User: My target is a MerR family transcriptional regulator from Chromatiaceae, and my binder is a nanobody.

Target sequence: MAQIESGIEGIVLDEAVTVSLTELTQLCGANGRAIELMVIEGVLRPQGGQPGDWRFSGEEVRRARRAVRLQHDLDLNLAGAALALDLLDELERLRERLQALERQLGER

Starting nanobody: EVQLVESGGGLVQPGRSLTLSCAASGFTSILVLVGWYRQAPGKQRELVAAIIGTTLQYADSVKGRFTISRDNAKNSIYLQMNSLRPEDTALYYCAALDLDTLRTYWGQGTQVTVSS

How does this design sit on the target?

Expert: It covers a leucine-rich helical surface and the loop from target Asp75 to Asn77. Binder Leu33 in CDR1 lies against target Leu74 and Ala84, CDR2 meets the stretch from Leu76 to Ala84, and CDR3 reaches Leu74, Leu88 and Leu91. In the framework, Tyr37 hydrogen-bonds to the backbone of target Leu74, and the backbone of Leu47 bonds to target Asp75.

All structures and outcomes here come from computation, not from experiment. Numbering is sequential along each chain, with no antibody scheme. Each mutant is built on and compared with the baseline, the best design so far.

User: What does Q57I do?

Expert: It comes out about level in the prediction, so the baseline stays. Binder Gln57 rests against target Asn77, whereas isoleucine only grazes Gly80 and Leu83. Elsewhere, the backbone of binder Leu102 gains a hydrogen bond to target Arg69.

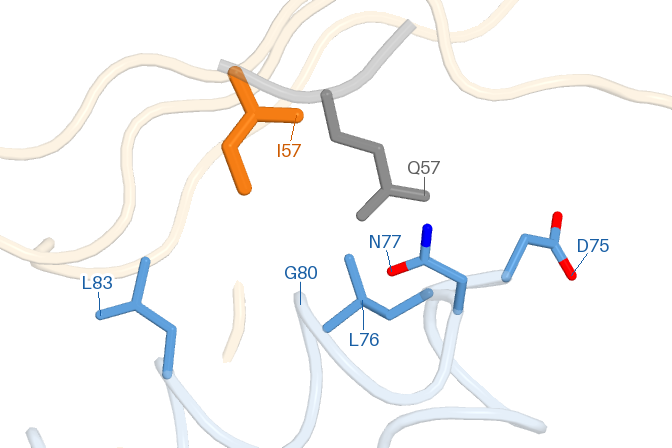
Q57I beside target Asn77, Gly80 and Leu83, with the old side chain gray, the new one orange and target residues blue. Here and below, any dashes link polar atoms that lie close in one sampled model; the description keeps to bonds found in a majority of the models.

User: And Q57R+L99S?

Expert: The modelled interaction gets weaker. In the baseline, binder Gln57 touches target Asn77, and binder Leu99 touches target Leu88 and Leu91. The mutant cannot be placed reliably, so its contacts are unknown and neither swap can be singled out.

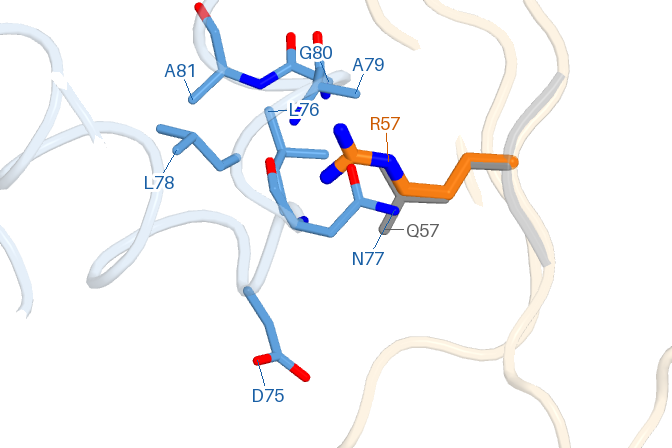
Q57R laid onto the baseline pose, near target Asp75 to Ala81.

User: How about T55I+Q57F?

Expert: It comes out far behind in the prediction. The swaps put hydrophobic side chains where binder Thr55 meets target Leu83 and binder Gln57 meets target Asn77. No dependable pose emerges, and this pair alone cannot show which swap matters.

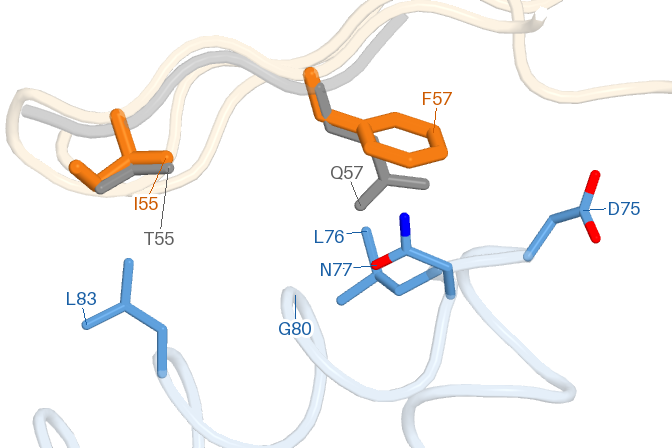
T55I+Q57F laid onto the baseline pose, with target Asn77, Gly80 and Leu83.

User: What happens with I52V?

Expert: This mutant is inferior by the score. Binder Ile52 nestles among target Leu76, Gly80, Leu83 and Ala84. Valine is one carbon smaller and may fill that hydrophobic patch less well in this design, though its placement is uncertain.

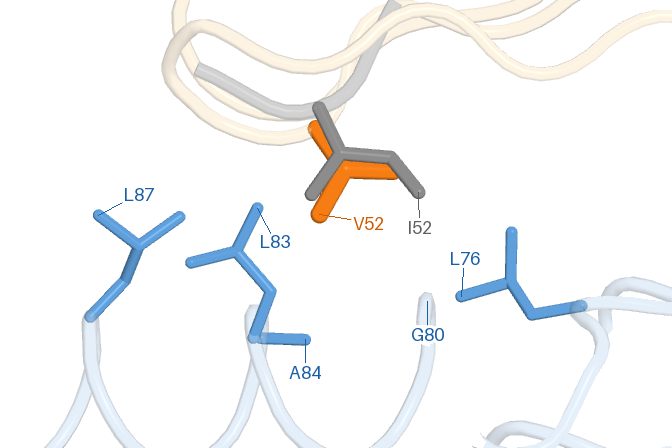
I52V among target Leu76, Gly80, Leu83 and Ala84.

User: What about L33K+L99I?

Expert: The pair comes out behind in the prediction, with no reliable placement. Binder Leu33 normally lies against target Leu74 and Ala84, a nonpolar setting that probably suits a charged lysine poorly. But isoleucine also reshapes the side chain facing target Leu88 and Leu91, so either swap could be responsible.

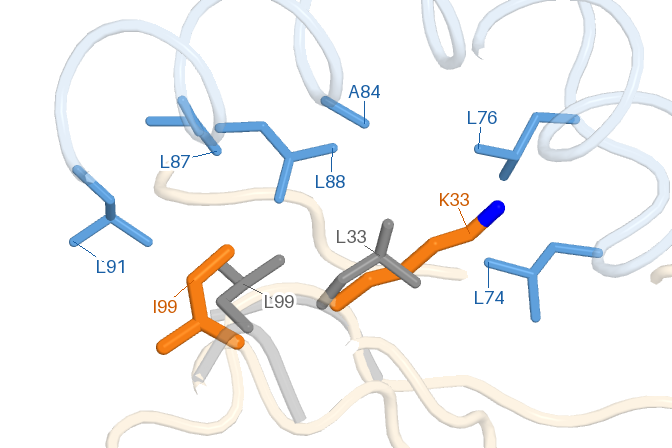
L33K+L99I laid onto the baseline pose, near target Leu74, Ala84, Leu88 and Leu91.

User: And I52S?

Expert: The modelled interaction gets much weaker, again without a trustworthy pose. Serine is smaller than valine and polar, so the larger loss suggests that the patch around target Leu76 and Leu83 needs nonpolar bulk.

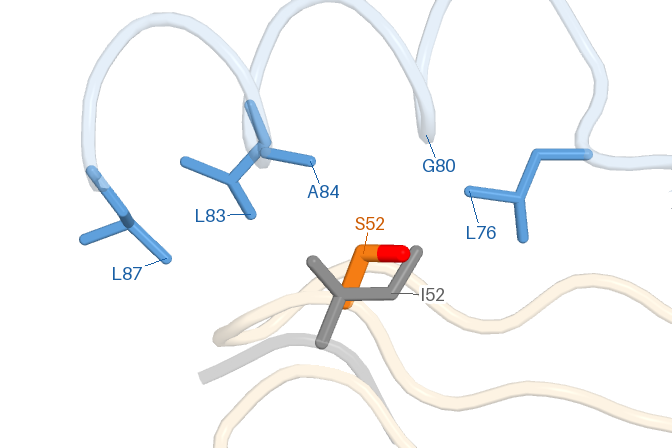
I52S facing target Leu76, Gly80, Leu83 and Ala84.

User: How does V32T+L33F fare?

Expert: By the score it is inferior. In the baseline, binder Val32 just brushes target Leu87, while its neighbour Leu33 meets target Leu74 and Ala84. Threonine brings a hydroxyl toward this greasy surface, and phenylalanine brings a larger, rigid ring. Either might fit badly, but the structure is too uncertain to tell.

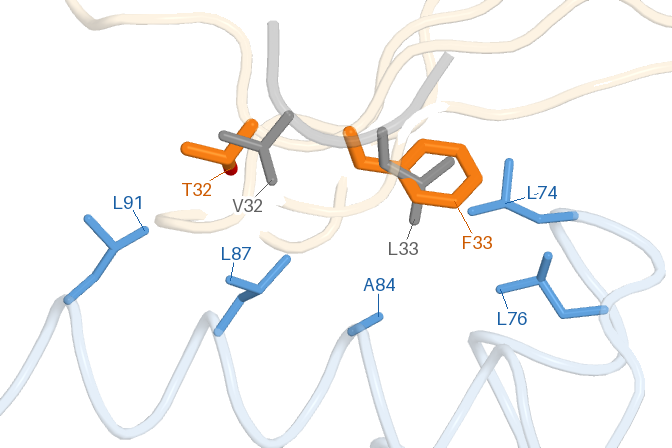
V32T+L33F near target Leu74, Leu76, Ala84 and Leu87.

User: What does Q57F do alone?

Expert: It comes out far behind in the prediction, so this swap could account for the earlier T55I+Q57F result. The ring has no well-defined placement. A plausible reading is that it is too bulky for the spot beside target Asn77, which accepts glutamine or isoleucine.

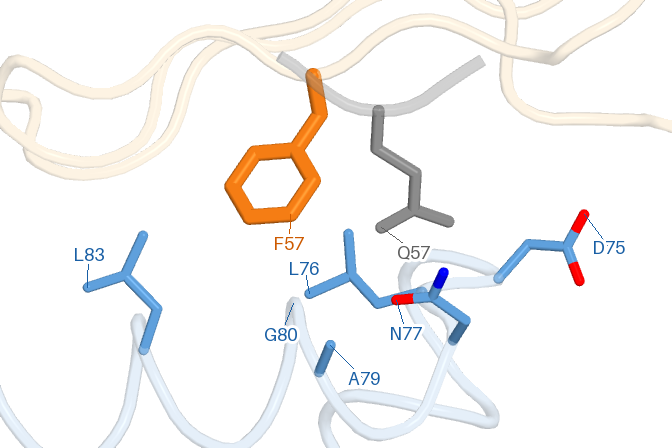
Q57F beside target Asp75, Leu76, Asn77 and Gly80.

User: And T55I+L102E?

Expert: The modelled interaction gets stronger, and both swaps enter the baseline. Binder Ile55 keeps threonine's contact with target Leu83 and adds Ala79. Binder Glu102 still leans on target Leu88, as leucine does, but it also lies against Arg66 and forms salt bridges with Arg66 and Arg69. Those opposite charges may outweigh any repulsion from nearby target Glu92.

Binder Gln57, though unchanged, gains hydrogen bonds to the backbone of target Asp75 and Asn77. Since the two swaps arrive together, this mutant cannot divide the credit between them.

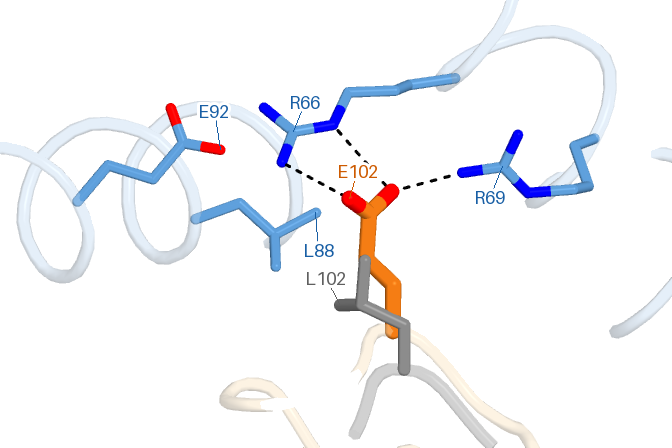
L102E among target Arg66, Arg69, Leu88 and Glu92.

User: What does Q57R do on this baseline?

Expert: It is far inferior by the score. Binder Gln57 now holds the target loop through two backbone hydrogen bonds while touching Leu76 and Asn77. Arginine is longer and charged, and probably cannot reproduce that geometry, although the prediction does not settle on a pose.

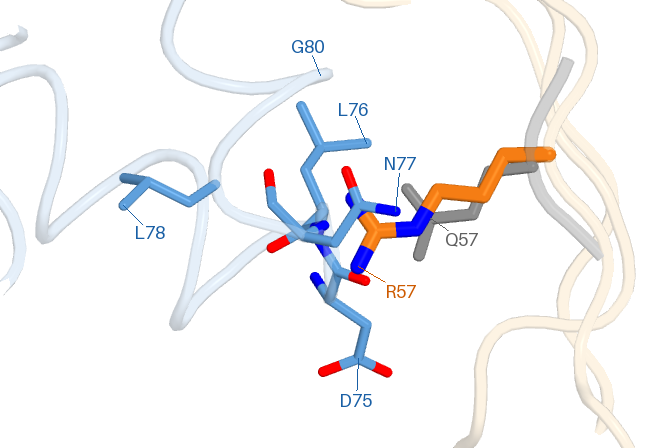
Q57R laid onto the baseline pose, beside target Asp75, Leu76 and Asn77.

User: How about E102Y?

Expert: With tyrosine, the modelled interaction gets weaker. It touches target Arg66 and Leu88 just as binder Glu102 does, but the salt bridges to Arg66 and Arg69 are gone. Because the packing partners stay the same, the negative charge is probably what makes glutamate useful here.

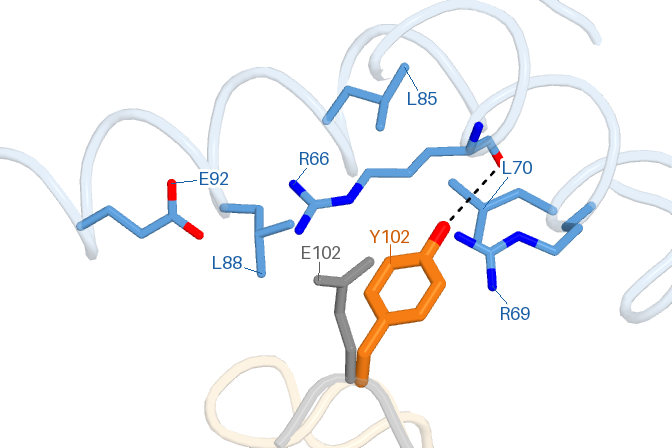
E102Y near target Arg66, Arg69, Leu88 and Glu92.

User: And D98A?

Expert: The score is essentially unchanged, so Asp98 stays in the binder. Neither side chain has a steady contact with the target. Contacts shift elsewhere, however: binder Val32 picks up target Ala84, for example, while binder Asp100 loses a salt bridge to target Arg95. The shifts have no clear net effect.

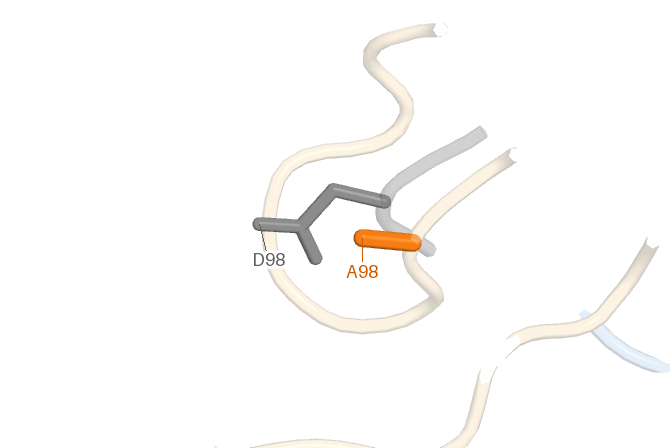
D98A, with no target residue close enough to be drawn.

User: What happens with L99A?

Expert: It comes out far ahead in the prediction, and the baseline becomes T55I+L99A+L102E. Binder Leu99 rests on target Leu88, whereas alanine meets Leu91. CDR1 also gains contacts, with binder Ile30 reaching target Leu91 and binder Val32 reaching target Ala84 and Leu88. In exchange, binder Leu33 leaves target Leu74, and binder Glu102 stops packing against target Arg66 while keeping the salt bridge.

One inference is that leucine props the surfaces apart, and a smaller side chain lets the neighbouring loop settle onto the helix.

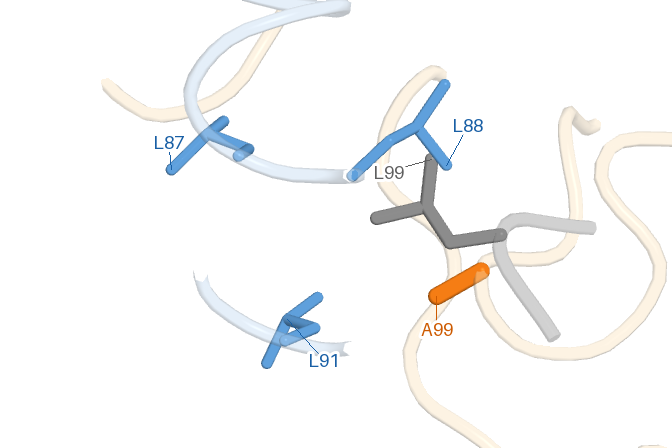
L99A facing target Leu87, Leu88 and Leu91.

User: How does I30W+Q57H compare?

Expert: It is inferior by the score. Binder Trp30 touches target Leu91, as isoleucine does, but His57 only skims target Asn77 and lacks glutamine's hydrogen bonds to the loop. Among other shifts, binder Leu97 gains target Leu70 and Leu74, while binder Ile52 loses target Leu76. The missing hydrogen bonds are a likely cost, though the bulky tryptophan may contribute.

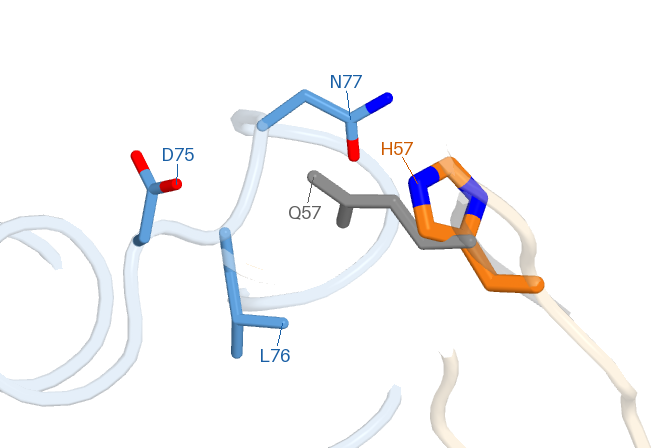
Q57H beside target Asp75, Leu76 and Asn77.

User: And I52V+T54F?

Expert: The modelled interaction holds roughly steady, and neither swap is kept. Binder Val52 meets target Leu76, Leu83 and Ala84, the same partners as isoleucine. Binder Phe54 lies against target Leu83, which threonine hardly reaches. Since I52V alone falls behind on the starting design, either the ring makes up for the lost carbon or this baseline tolerates valine better.

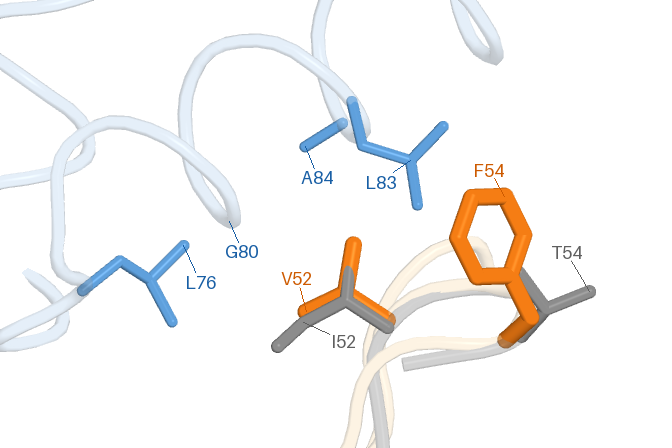
I52V+T54F near target Leu76, Gly80, Leu83 and Ala84.

User: What does A99S do?

Expert: It roughly ties in the prediction, so alanine stays. Serine keeps the contact with target Leu91, and its backbone forms a hydrogen bond to target Arg95. This suggests that small size matters more than hydrophobicity at binder position 99.

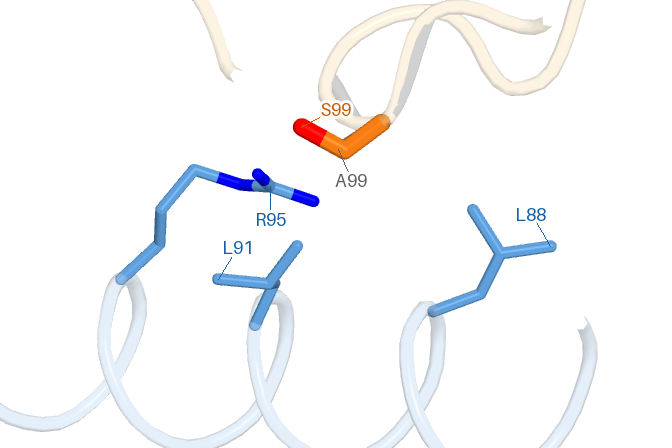
A99S beside target Leu88, Leu91 and Arg95.

User: How about Q57T+A99V?

Expert: The modelled interaction gets weaker. Binder Thr57 has no lasting target contact, probably because it is too short to reach the backbone that glutamine bonds to. Binder Val99 touches both target Leu88 and Leu91, yet the CDR1 contacts gained with L99A disappear. That fits the idea that bulk at 99 holds CDR1 away, but the two swaps are not tested separately.

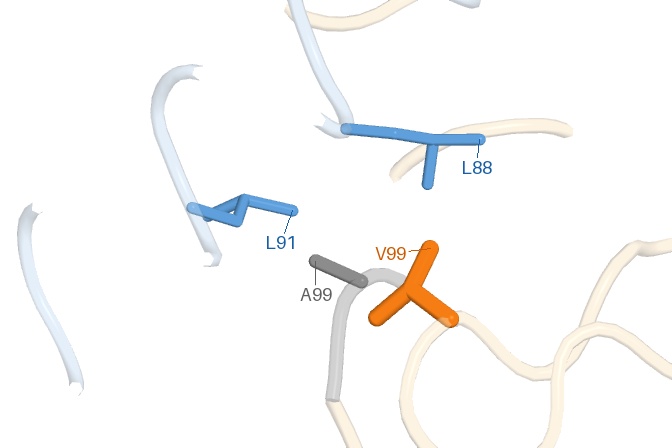
A99V facing target Leu88 and Leu91.

User: And Q57R, now that the binder carries Ala99?

Expert: It comes out far behind in the prediction, with no credible pose. Trimming position 99 evidently does not make arginine a substitute for the glutamine bonded to the backbone of target Asp75 and Asn77.

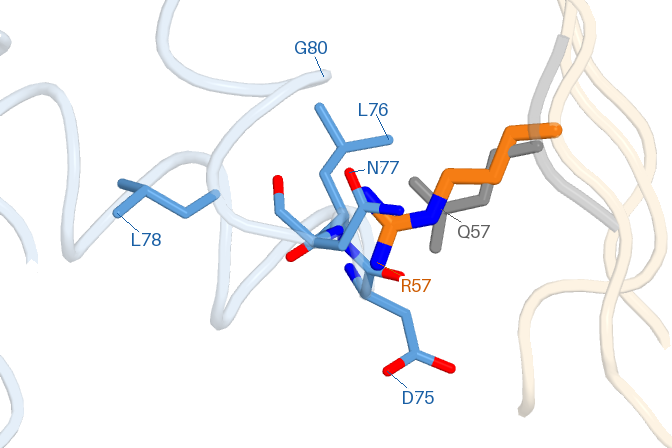
Q57R laid onto the baseline pose, near target Asp75 to Leu78 and Gly80.

User: What about L33Y?

Expert: This mutant is far inferior by the score. Binder Leu33 touches target Leu76, and tyrosine reaches Leu74 as well. However, the backbone of binder Leu47 loses its hydrogen bond to target Asp75, and binder Ile30 and Ala99 both lose target Leu91. The ring may act as a wedge, gaining a local contact while disturbing the fit on either side.

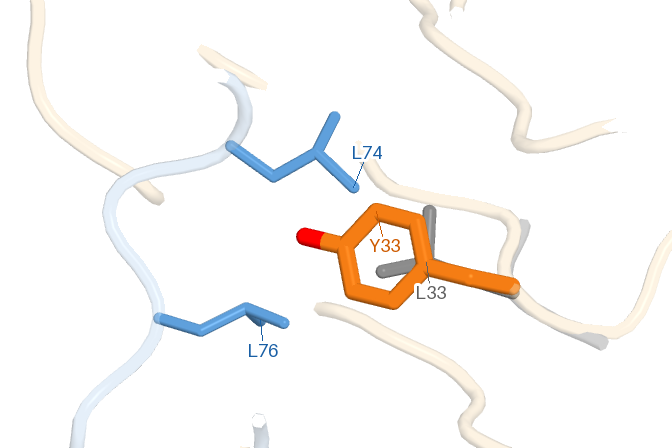
L33Y against target Leu74 and Leu76.

User: Which design is best overall?

Expert: The one carrying T55I+L99A+L102E. It comes out far ahead of the start in the prediction, and its interface is modelled with moderate confidence.

Final nanobody: EVQLVESGGGLVQPGRSLTLSCAASGFTSILVLVGWYRQAPGKQRELVAAIIGTILQYADSVKGRFTISRDNAKNSIYLQMNSLRPEDTALYYCAALDADTERTYWGQGTQVTVSS

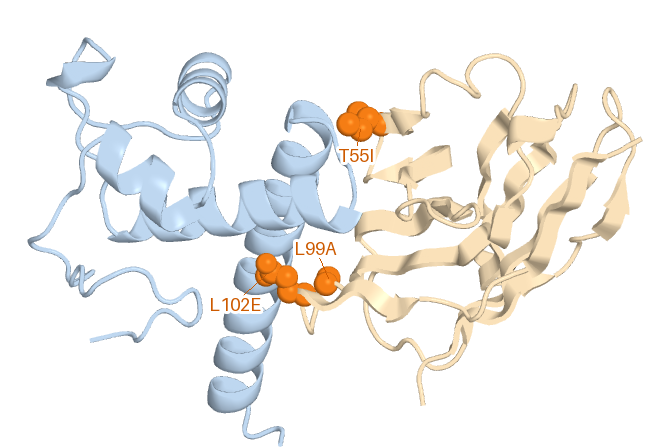
The whole final complex, with the target pale blue, the binder pale orange and the side chains that differ from the start as orange spheres.

User: So what does this target want from a binder?

Expert: The predictions favor a close nonpolar fit over its leucines, with polar anchors around it. Binder Ile30, Val32, Leu33, Ile52 and Ile55 cover target Leu76 and the helix face from Leu83 to Leu91. Position 52 does best with a branched hydrophobic side chain, and position 99 with a small one, alanine or serine.

At the target loop, they favor glutamine at binder position 57, bonded to the backbone of Asp75 and Asn77. Framework Tyr37 and Leu47 add hydrogen bonds nearby, though no mutant tests them. In CDR3, they favor a negative charge at 102 facing target Arg66 and Arg69, while binder Asp100 pairs with target Arg95.

They argue against arginine or phenylalanine at 57, serine at 52, tyrosine at 33 or 102, and a side chain as large as leucine at 99. Extra bulk appears worthwhile only where it leaves the surrounding contacts intact.